# Fitting a nanobody to a DUF3168 protein

How can one binder cover greasy side chains while satisfying the charges beside them? The target, a DUF3168 domain-containing protein from Variovorax, poses this problem: F24, I32, L37, Y67 and L105 offer surfaces for packing, while E102, D104 and R109 need water or polar partners.

Target: MSLEQKIFDALKGLVANRVHASTFPQIPAVPITPAILFTFISDEAVEDICGDDAAQTANTRVQVDIYSTDFDSTRSLRIQALTAMAAVTPPTRCVGGFSTYEPDLKLHRVSLDFIHYPSST

Starting nanobody: DVQLQASGGGSVQAGGSLRLSCVASQNILLFPLMGWYRQVPGSQRERVALIFLGRTIYAGSVEGRFTISRDNAKNSIYLQMNNLKPEDSAVYYCRALNRRTYWGQGTQVTVSS

Folding the sequences together gives this model.
């Protein structure tokens, strides 16, 4: 099972399957609320910030964006997404995030950054 | 680094048509939001037309007259502007949003009565 499919499966129940990989076009039949987008960011090598010398592996950086009309639901979805992403195997680690409001869409946005570590030998 | 190049502006009489183009330096499938904004001197930039995850959103003042579209093979979005009015005169900017917002340089549209 690909990492893309694993992430989709982990998140789909949170937003009634309104999960989108931004590398694929989507034509929604209904208005978007709430929805989750995820994007793979090309990051070929990552040095361990905690000072451990890791074997050189290609880590995958994943940005997860949560959009919702309601601030409280956005906060709840952030927590649920963190829990769901933590259950992905091999593991993901949240390394940052931010919250903002997009007035042109009238949506709250939470952006979370994850690093996915491939299997270790 | 993303670059957006807007073009297709010009002068036209009221009732005329123009087609704006915005070419991205990266694959436009990487942007959940792309669209067109416009600004007249002394005013804030206003939303004209957006594509968000395949859904189109228009300002009420342009609905039915303007059509936003996307051509993935050309890394481009377009704004077809029909039945132009003098109040449509502005600098038109394209926008792309992923982690950050990126803006084009703008293209001038002038509609004379």
């Amino acid at each position: 099972m690909s990492l893309e499919q694993k992430i989709f499966d982990a998140l789909k129940g949170l937003v009634a399957n309104r999960v989108h990989a931004s590398t694929f076009p989507q034509i929604p039949a209904v208005p978007i609320t709430p929805a989750i987008l995820f994007t793979f960011i090309s990051d070929e090598a990552v040095e361990d910030i905690c000072g451990d010398d890791a074997a050189q592996t290609a880590n995958t950086r994943v940005q997860v964006d949560i959009y919702s009309t309601d601030f409280d639901s956005t906060r709840s979805l952030r927590i649920q997404a963190l829990t769901a992403m933590a259950a992905v195997t091999p593991p993901t680690r949240c390394v940052g995030g931010f919250s903002t409001y997009e007035p042109d869409l009238k949506l709250h946005r939470v952006s979370l950054d994850f690093i996915h570590y491939p299997s270790s030998t | 680094d993303v670059q957006l190049q807007a073009s297709g502006g010009g002068s036209v009489q009221a009732g005329g048509s123009l087609r704006l183009s915005c070419v991205a330096s990266q694959n436009i499938l990487l942007f959940p939001l792309m669209g067109w904004y416009r600004q007249v001197p002394g005013s804030q930039r206003e939303r004209v037309a957006l594509i968000f995850l395949g859904r189109t959103i228009y300002a009420g003042s342009v609905e039915g007259r303007f059509t936003i579209s996307r051509d993935n093979a050309k890394n481009s979005i377009y704004l077809q502007m029909n039945n132009l009015k003098p109040e449509d005169s502005a600098v038109y900017y394209c926008r792309a949003l992923n982690r950050r917002t990126y803006w084009g340089q703008g293209t001038q549209v002038t509609v004379s009565s």

All structures and binding effects here come from computation, not measurement. Numbering is sequential along each chain. Swaps are always in the binder, and each candidate is compared with its parent, the best design so far.

## CDR1 and the target loop

Problem: Binder L29 rests on target T23, and L30 grazes target S22 and T23. What follows from L to D at position 29 and L to S at position 30?

Solution: The pair is computed to be favorable and becomes the parent. D29 keeps T23 and adds a backbone hydrogen bond with target F24, while binder R99 gains one to target R109. Smaller, polar residues may suit this edge.

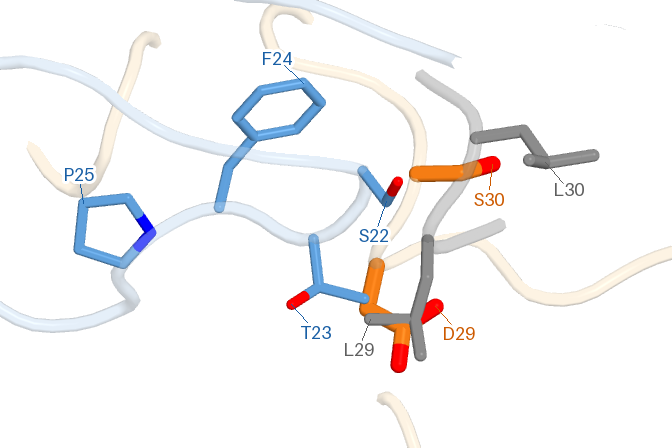
Binder D29 and S30 (orange) replace leucines (gray) beside target S22, T23 and F24 (blue). Only one of the repeated predictions is pictured each time, with dashes for its possible hydrogen bonds; only those that persist from model to model count as bonds in the text.

## CDR2 and its neighboring loops

Problem: R55 lies against target I32, and the N98 backbone bonds to target R109. How about R to V at position 55 with N to D at position 98?

Solution: This is computed to be strongly unfavorable. No reliable pose emerges, so contacts cannot explain why.

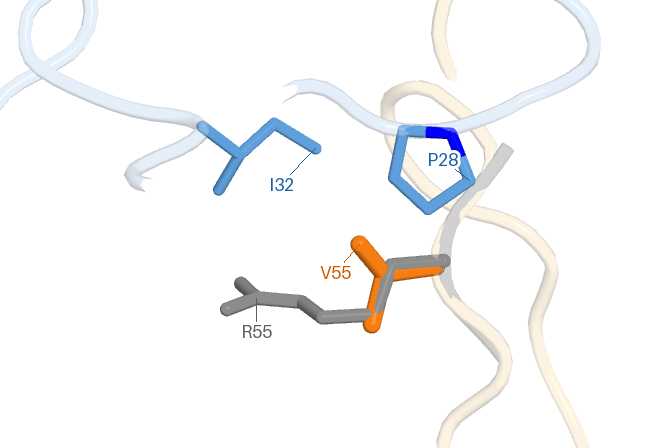
R to V at position 55, overlaid on the parent's pose near target P28 and I32.

Problem: L53 touches target F24, P25, I32 and L37, and R55 shares I32. What of L to V at position 53 and R to L at position 55?

Solution: The candidate is computed to be highly unfavorable. The binder shifts, both positions leave target I32 despite gaining other contacts, and D29 loses its backbone bond. Valine may fill leucine's space poorly.

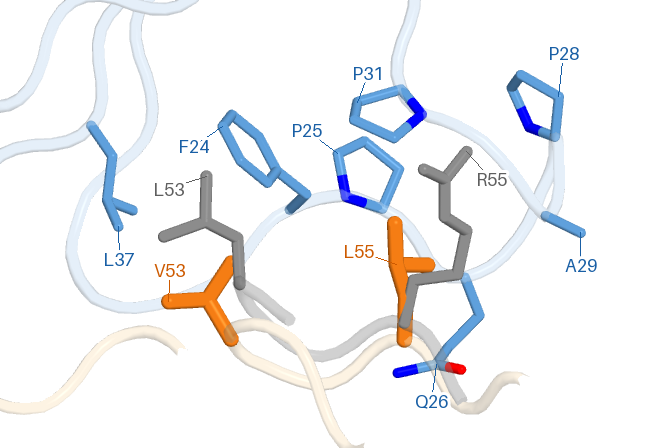
The V53 and L55 swaps near target F24, P31 and L37, with the parent overlaid on the new pose.

Problem: L33 meets target L105, and L53 sits among target F24, P25, I32 and L37. Suppose we try L to P at position 33 and L to H at position 53?

Solution: Together they are computed to be very unfavorable, with no dependable pose. Proline may distort CDR1, and histidine may mismatch these nonpolar neighbors.

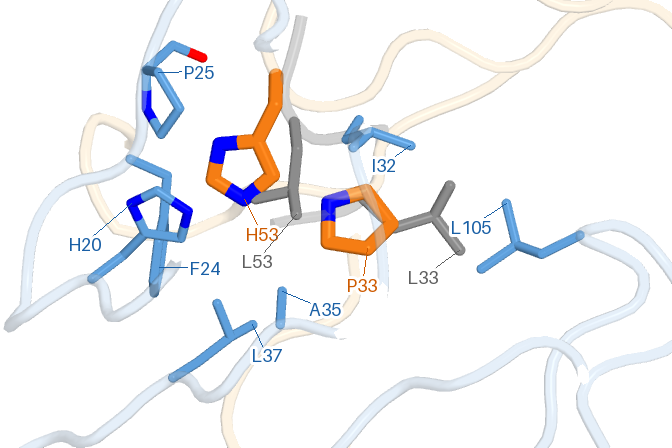
The P33 and H53 swaps, overlaid on the parent's pose near target F24, L37 and L105.

Problem: F52 contacts target Y67, L105 and L107, while L53 and R55 both reach target I32. What happens with F to M at position 52, L to F at position 53 and R to V at position 55?

Solution: Remodelling CDR2 this way is computed to be sharply unfavorable. The binder's placement is uncertain, and no single swap can be blamed.

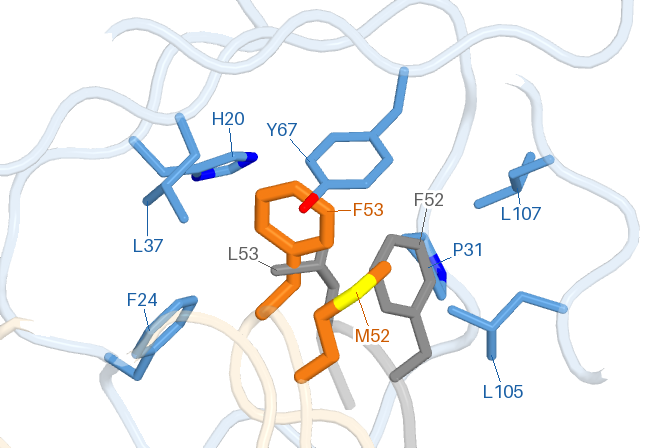
The M52 and F53 swaps near target F24, Y67 and L107.

## The charged patch and the hydrophobic surface

Problem: R95 forms salt bridges with target E102 and D104, R99 with target D113, and the N98 and R99 backbones bond to target R109. What about R to Y at position 95, N to Q at position 98 and R to Q at position 99?

Solution: The trio is computed to be strongly unfavorable and yields no trustworthy pose. Removing two positive charges plausibly deprives the target's acids of partners.

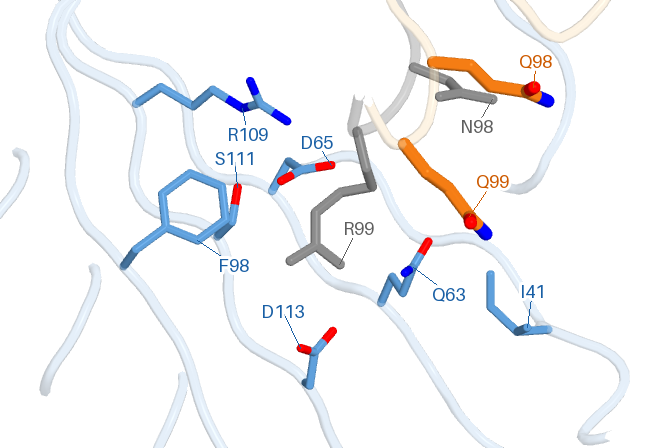
The Q98 and Q99 swaps, overlaid on the parent's pose near target Q63, R109 and D113.

Problem: D29 engages target T23 and F24, L33 touches target L105, and F52 covers target Y67, L105 and L107. How do D to A at position 29, L to M at position 33 and F to L at position 52 fare?

Solution: They are computed to be favorable, giving a new parent. In a shifted pose, the A29 backbone bonds to target T23, M33 keeps L105, and L52 meets target I32. Binder P32 and L53 now reach Y67, and L97 reaches target E102. A smaller residue at 52 may let its neighbors settle in, though the three effects cannot be separated.

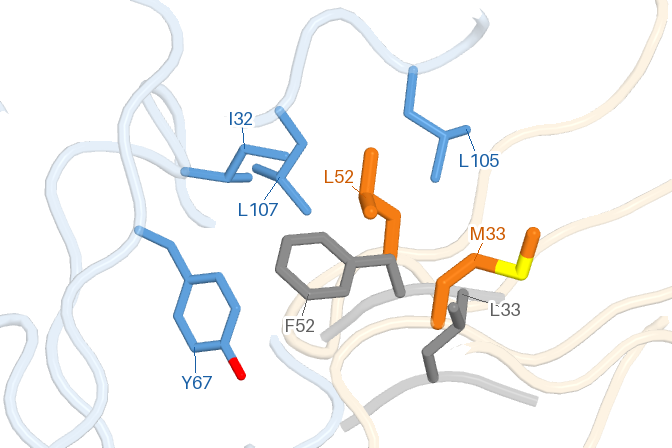
The L52 and M33 swaps near target I32, Y67, L105 and L107.

Problem: G54 bonds backbone to backbone with target I27, and L97 leans on target E102. What do G to H at position 54 and L to D at position 97 do?

Solution: Their effect is computed to be very unfavorable, leaving the pose unresolved. Histidine may crowd the target loop, and aspartate may repel E102.

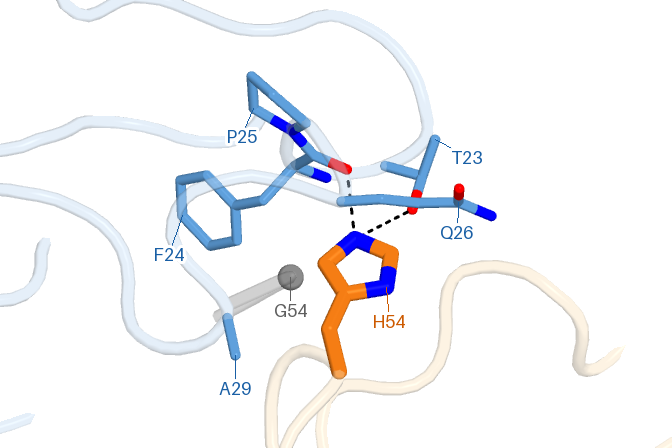
G to H at position 54 near target F24, P25 and Q26.

## Around target Y67

Problem: P32 rests against target Y67, and L52 against target I32. Where do P to W at position 32 and L to F at position 52 lead?

Solution: The added rings are computed to be highly unfavorable. Without a credible pose, crowding is only a guess.

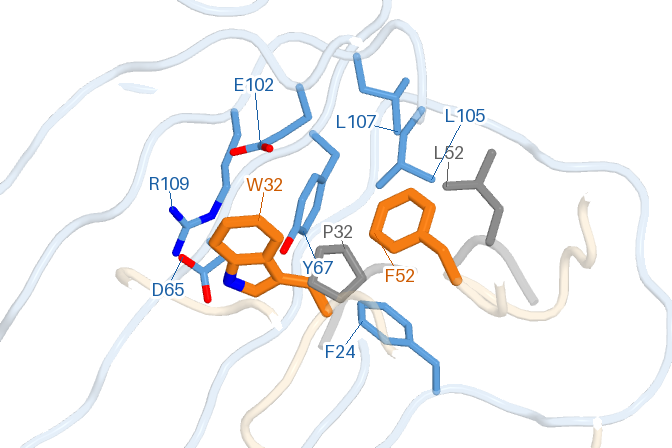
The W32 and F52 swaps near target Y67, L105 and L107.

Problem: S30 skims target S22, L37 and T39, while L53 contacts target F24 and Y67. What would you expect from S to N at position 30 and L to H at position 53?

Solution: This candidate is computed to be strongly unfavorable. N30 reaches target I41 and H53 hydrogen bonds to Y67, but the binder moves, and its A29, P32 and M33 lose their former partners. The new contacts apparently cannot repay those losses.

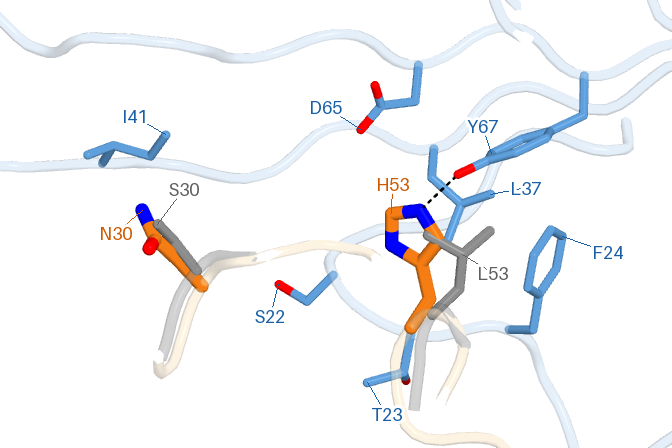
The N30 and H53 swaps near target F24, I41 and Y67, with the parent overlaid on the new pose.

## Across the three loops

Problem: R55 touches target I32, R95 pairs with target E102 and D104, and L97 adjoins E102. What comes of R to V at position 55, R to P at position 95 and L to N at position 97?

Solution: The set is computed to be severely unfavorable, and no pose is convincing. Losing the R95 salt bridges probably contributes.

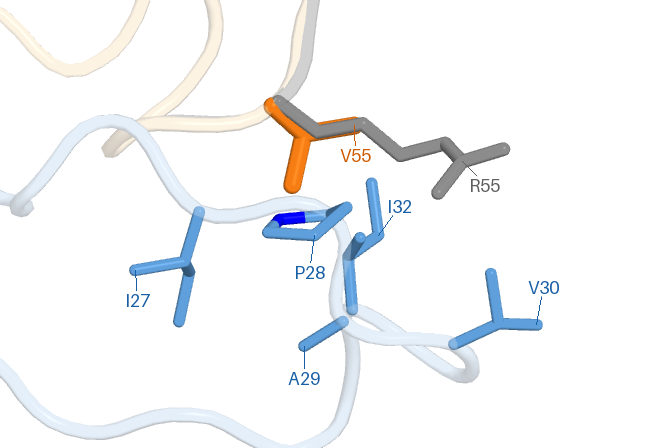
R to V at position 55, overlaid on the parent's pose near target V30 and I32.

Problem: L53 lies on target F24 and Y67, and N98 hydrogen bonds to target R109. How about L to P at position 53 with N to G at position 98?

Solution: The combination is computed to be very unfavorable, with no settled placement. Proline restricts a backbone and glycine loosens it, so either loop might change shape.

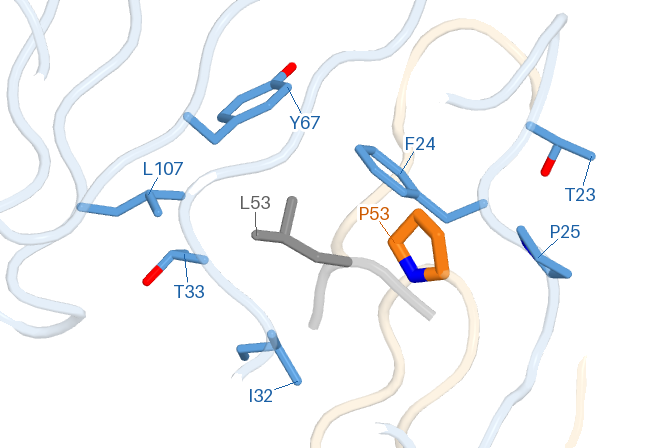
L to P at position 53, overlaid on the parent's pose near target F24 and Y67.

Problem: The A29 backbone bonds to target T23, S30 brushes the target, and L52 meets target I32. What follows from A to S at position 29, S to L at position 30 and L to F at position 52?

Solution: These swaps are computed to be unfavorable. S29 makes a backbone bond with target F24, and F52 adds target Y67, L105 and L107. However, binder P32 and L53 lose Y67, and N98 loses target R109. The ring may displace its neighbors.

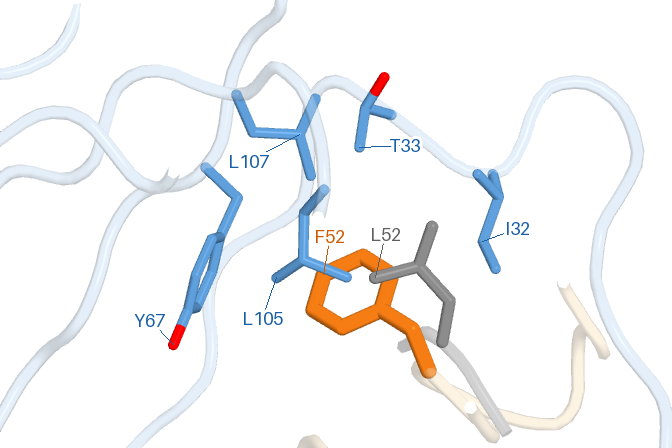
L to F at position 52 near target I32, Y67 and L105.

Problem: P32 sits on target Y67, and L97 on target E102. Suppose we make P to F at position 32 and L to W at position 97?

Solution: The result is computed to be sharply unfavorable. No reliable pose shows why, though these sites may lack room for large rings.

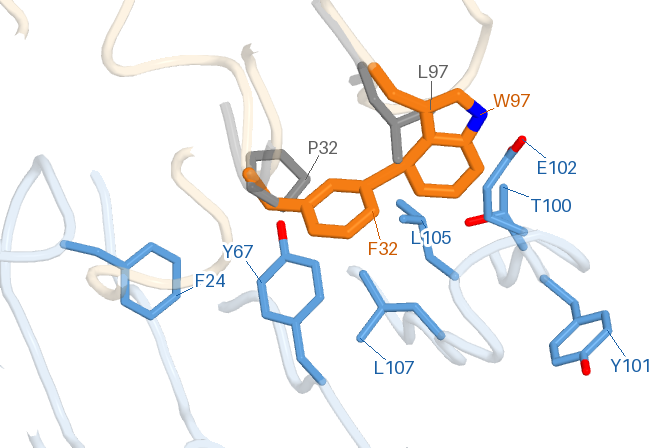
The F32 and W97 swaps, overlaid on the parent's pose near target Y67 and E102.

Problem: S30 grazes the target, I51 makes no lasting contact, and N98 bonds to target R109. What of S to G at position 30, I to V at position 51 and N to S at position 98?

Solution: This trimming is computed to be strongly unfavorable, and the pose is uncertain. Serine may not reach R109, or the other swaps may loosen the loops.

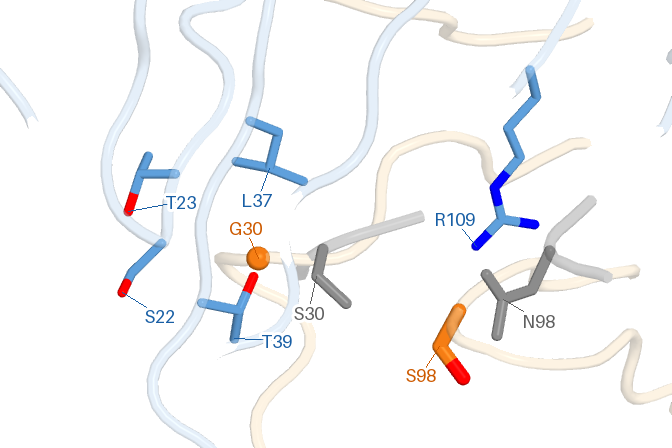
The G30 and S98 swaps near target S22, T39 and R109.

Problem: P32 touches target Y67, L52 touches target I32, and R95 bridges target E102 and D104. How do P to H at position 32, L to F at position 52 and R to S at position 95 fare?

Solution: Jointly they are computed to be highly unfavorable. In a shifted pose, H32 hydrogen bonds to target T39, D65 and Y67, and F52 covers target Y67, L105 and L107, but S95 has no steady partner. The lost salt bridges may outweigh these gains.

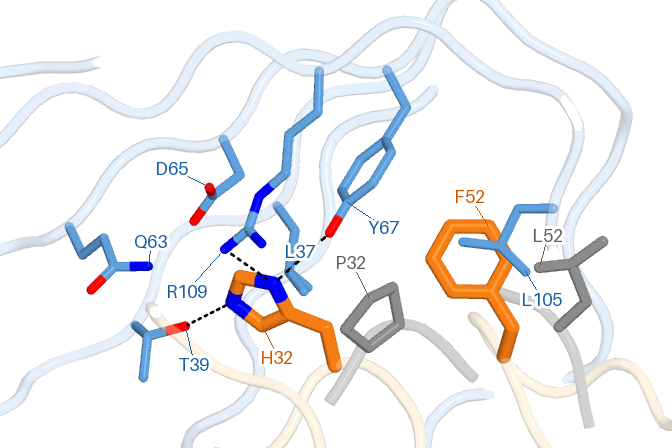
The H32 and F52 swaps near target T39, D65 and Y67.

Problem: S30 skims target S22, L37 and T39, and L52 rests on target I32. What happens with just S to L at position 30 and L to F at position 52?

Solution: Restoring these starting residues is computed to be unfavorable. L30 hardly engages, and A29 loses its bond to target T23. F52 again takes target Y67 as binder P32 and L53 lose it, which suggests competition for that ring.

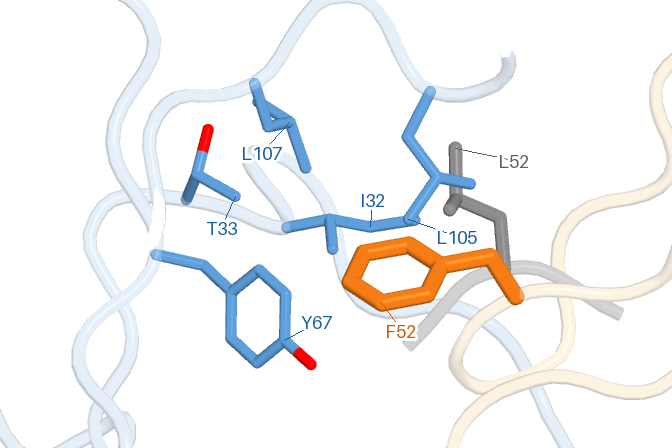
L to F at position 52 near target I32, Y67 and L107.

Problem: L53 contacts target F24 and Y67, R95 pairs with target E102 and D104, and L97 touches E102. What about L to I at position 53, R to Y at position 95 and L to Y at position 97?

Solution: The candidate is computed to be very unfavorable and cannot be placed with confidence. The missing charge at 95 is again a plausible cause.

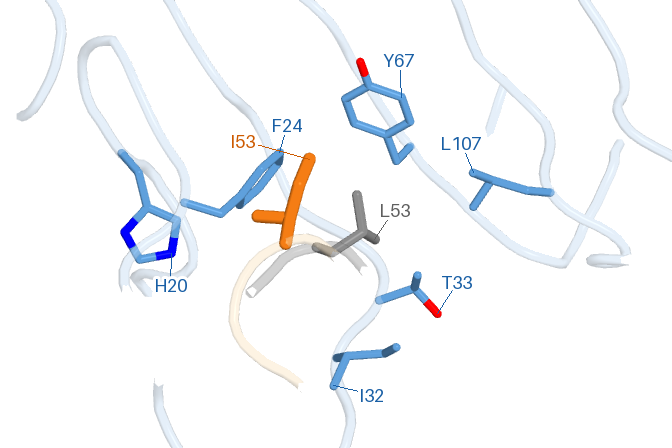
L to I at position 53, overlaid on the parent's pose near target F24 and Y67.

## The whole interface

The best design carries A29, S30, M33 and L52. It is computed to be far more favorable than the start, and its predicted interface is moderately confident.

Best design: DVQLQASGGGSVQAGGSLRLSCVASQNIASFPMMGWYRQVPGSQRERVALILLGRTIYAGSVEGRFTISRDNAKNSIYLQMNNLKPEDSAVYYCRALNRRTYWGQGTQVTVSS

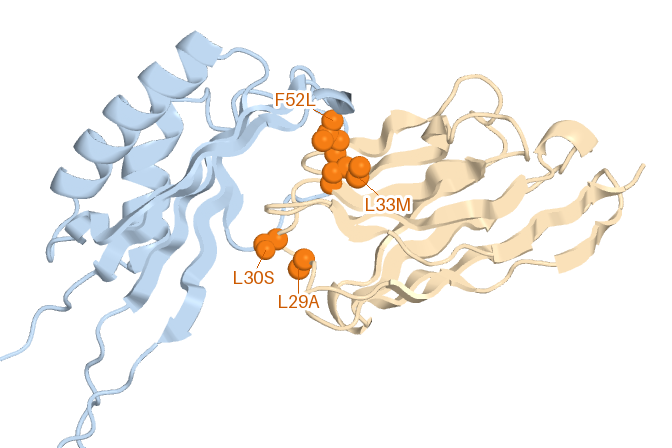
The whole complex, with the target pale blue, the binder pale orange and side chains that differ from the start as orange spheres.

What does this target want? Because the swaps come in groups, lessons about single positions are inferences. The predictions favor nonpolar side chains of modest size: P32 and L53 on target Y67, L53 also on target F24, L52 on target I32, and M33 on target L105. They favor small residues at 29 and 30, G54 against the backbone of target I27, and R55 along target I32.

On the charged side, they favor a positive R95 for target E102 and D104, with L97 alongside and N98 bonding to target R109. They disfavor candidates that remove the charge at 95, replace L53 or N98, or put aromatic rings at 32, 52 or 97, even when a new side chain makes more contacts of its own.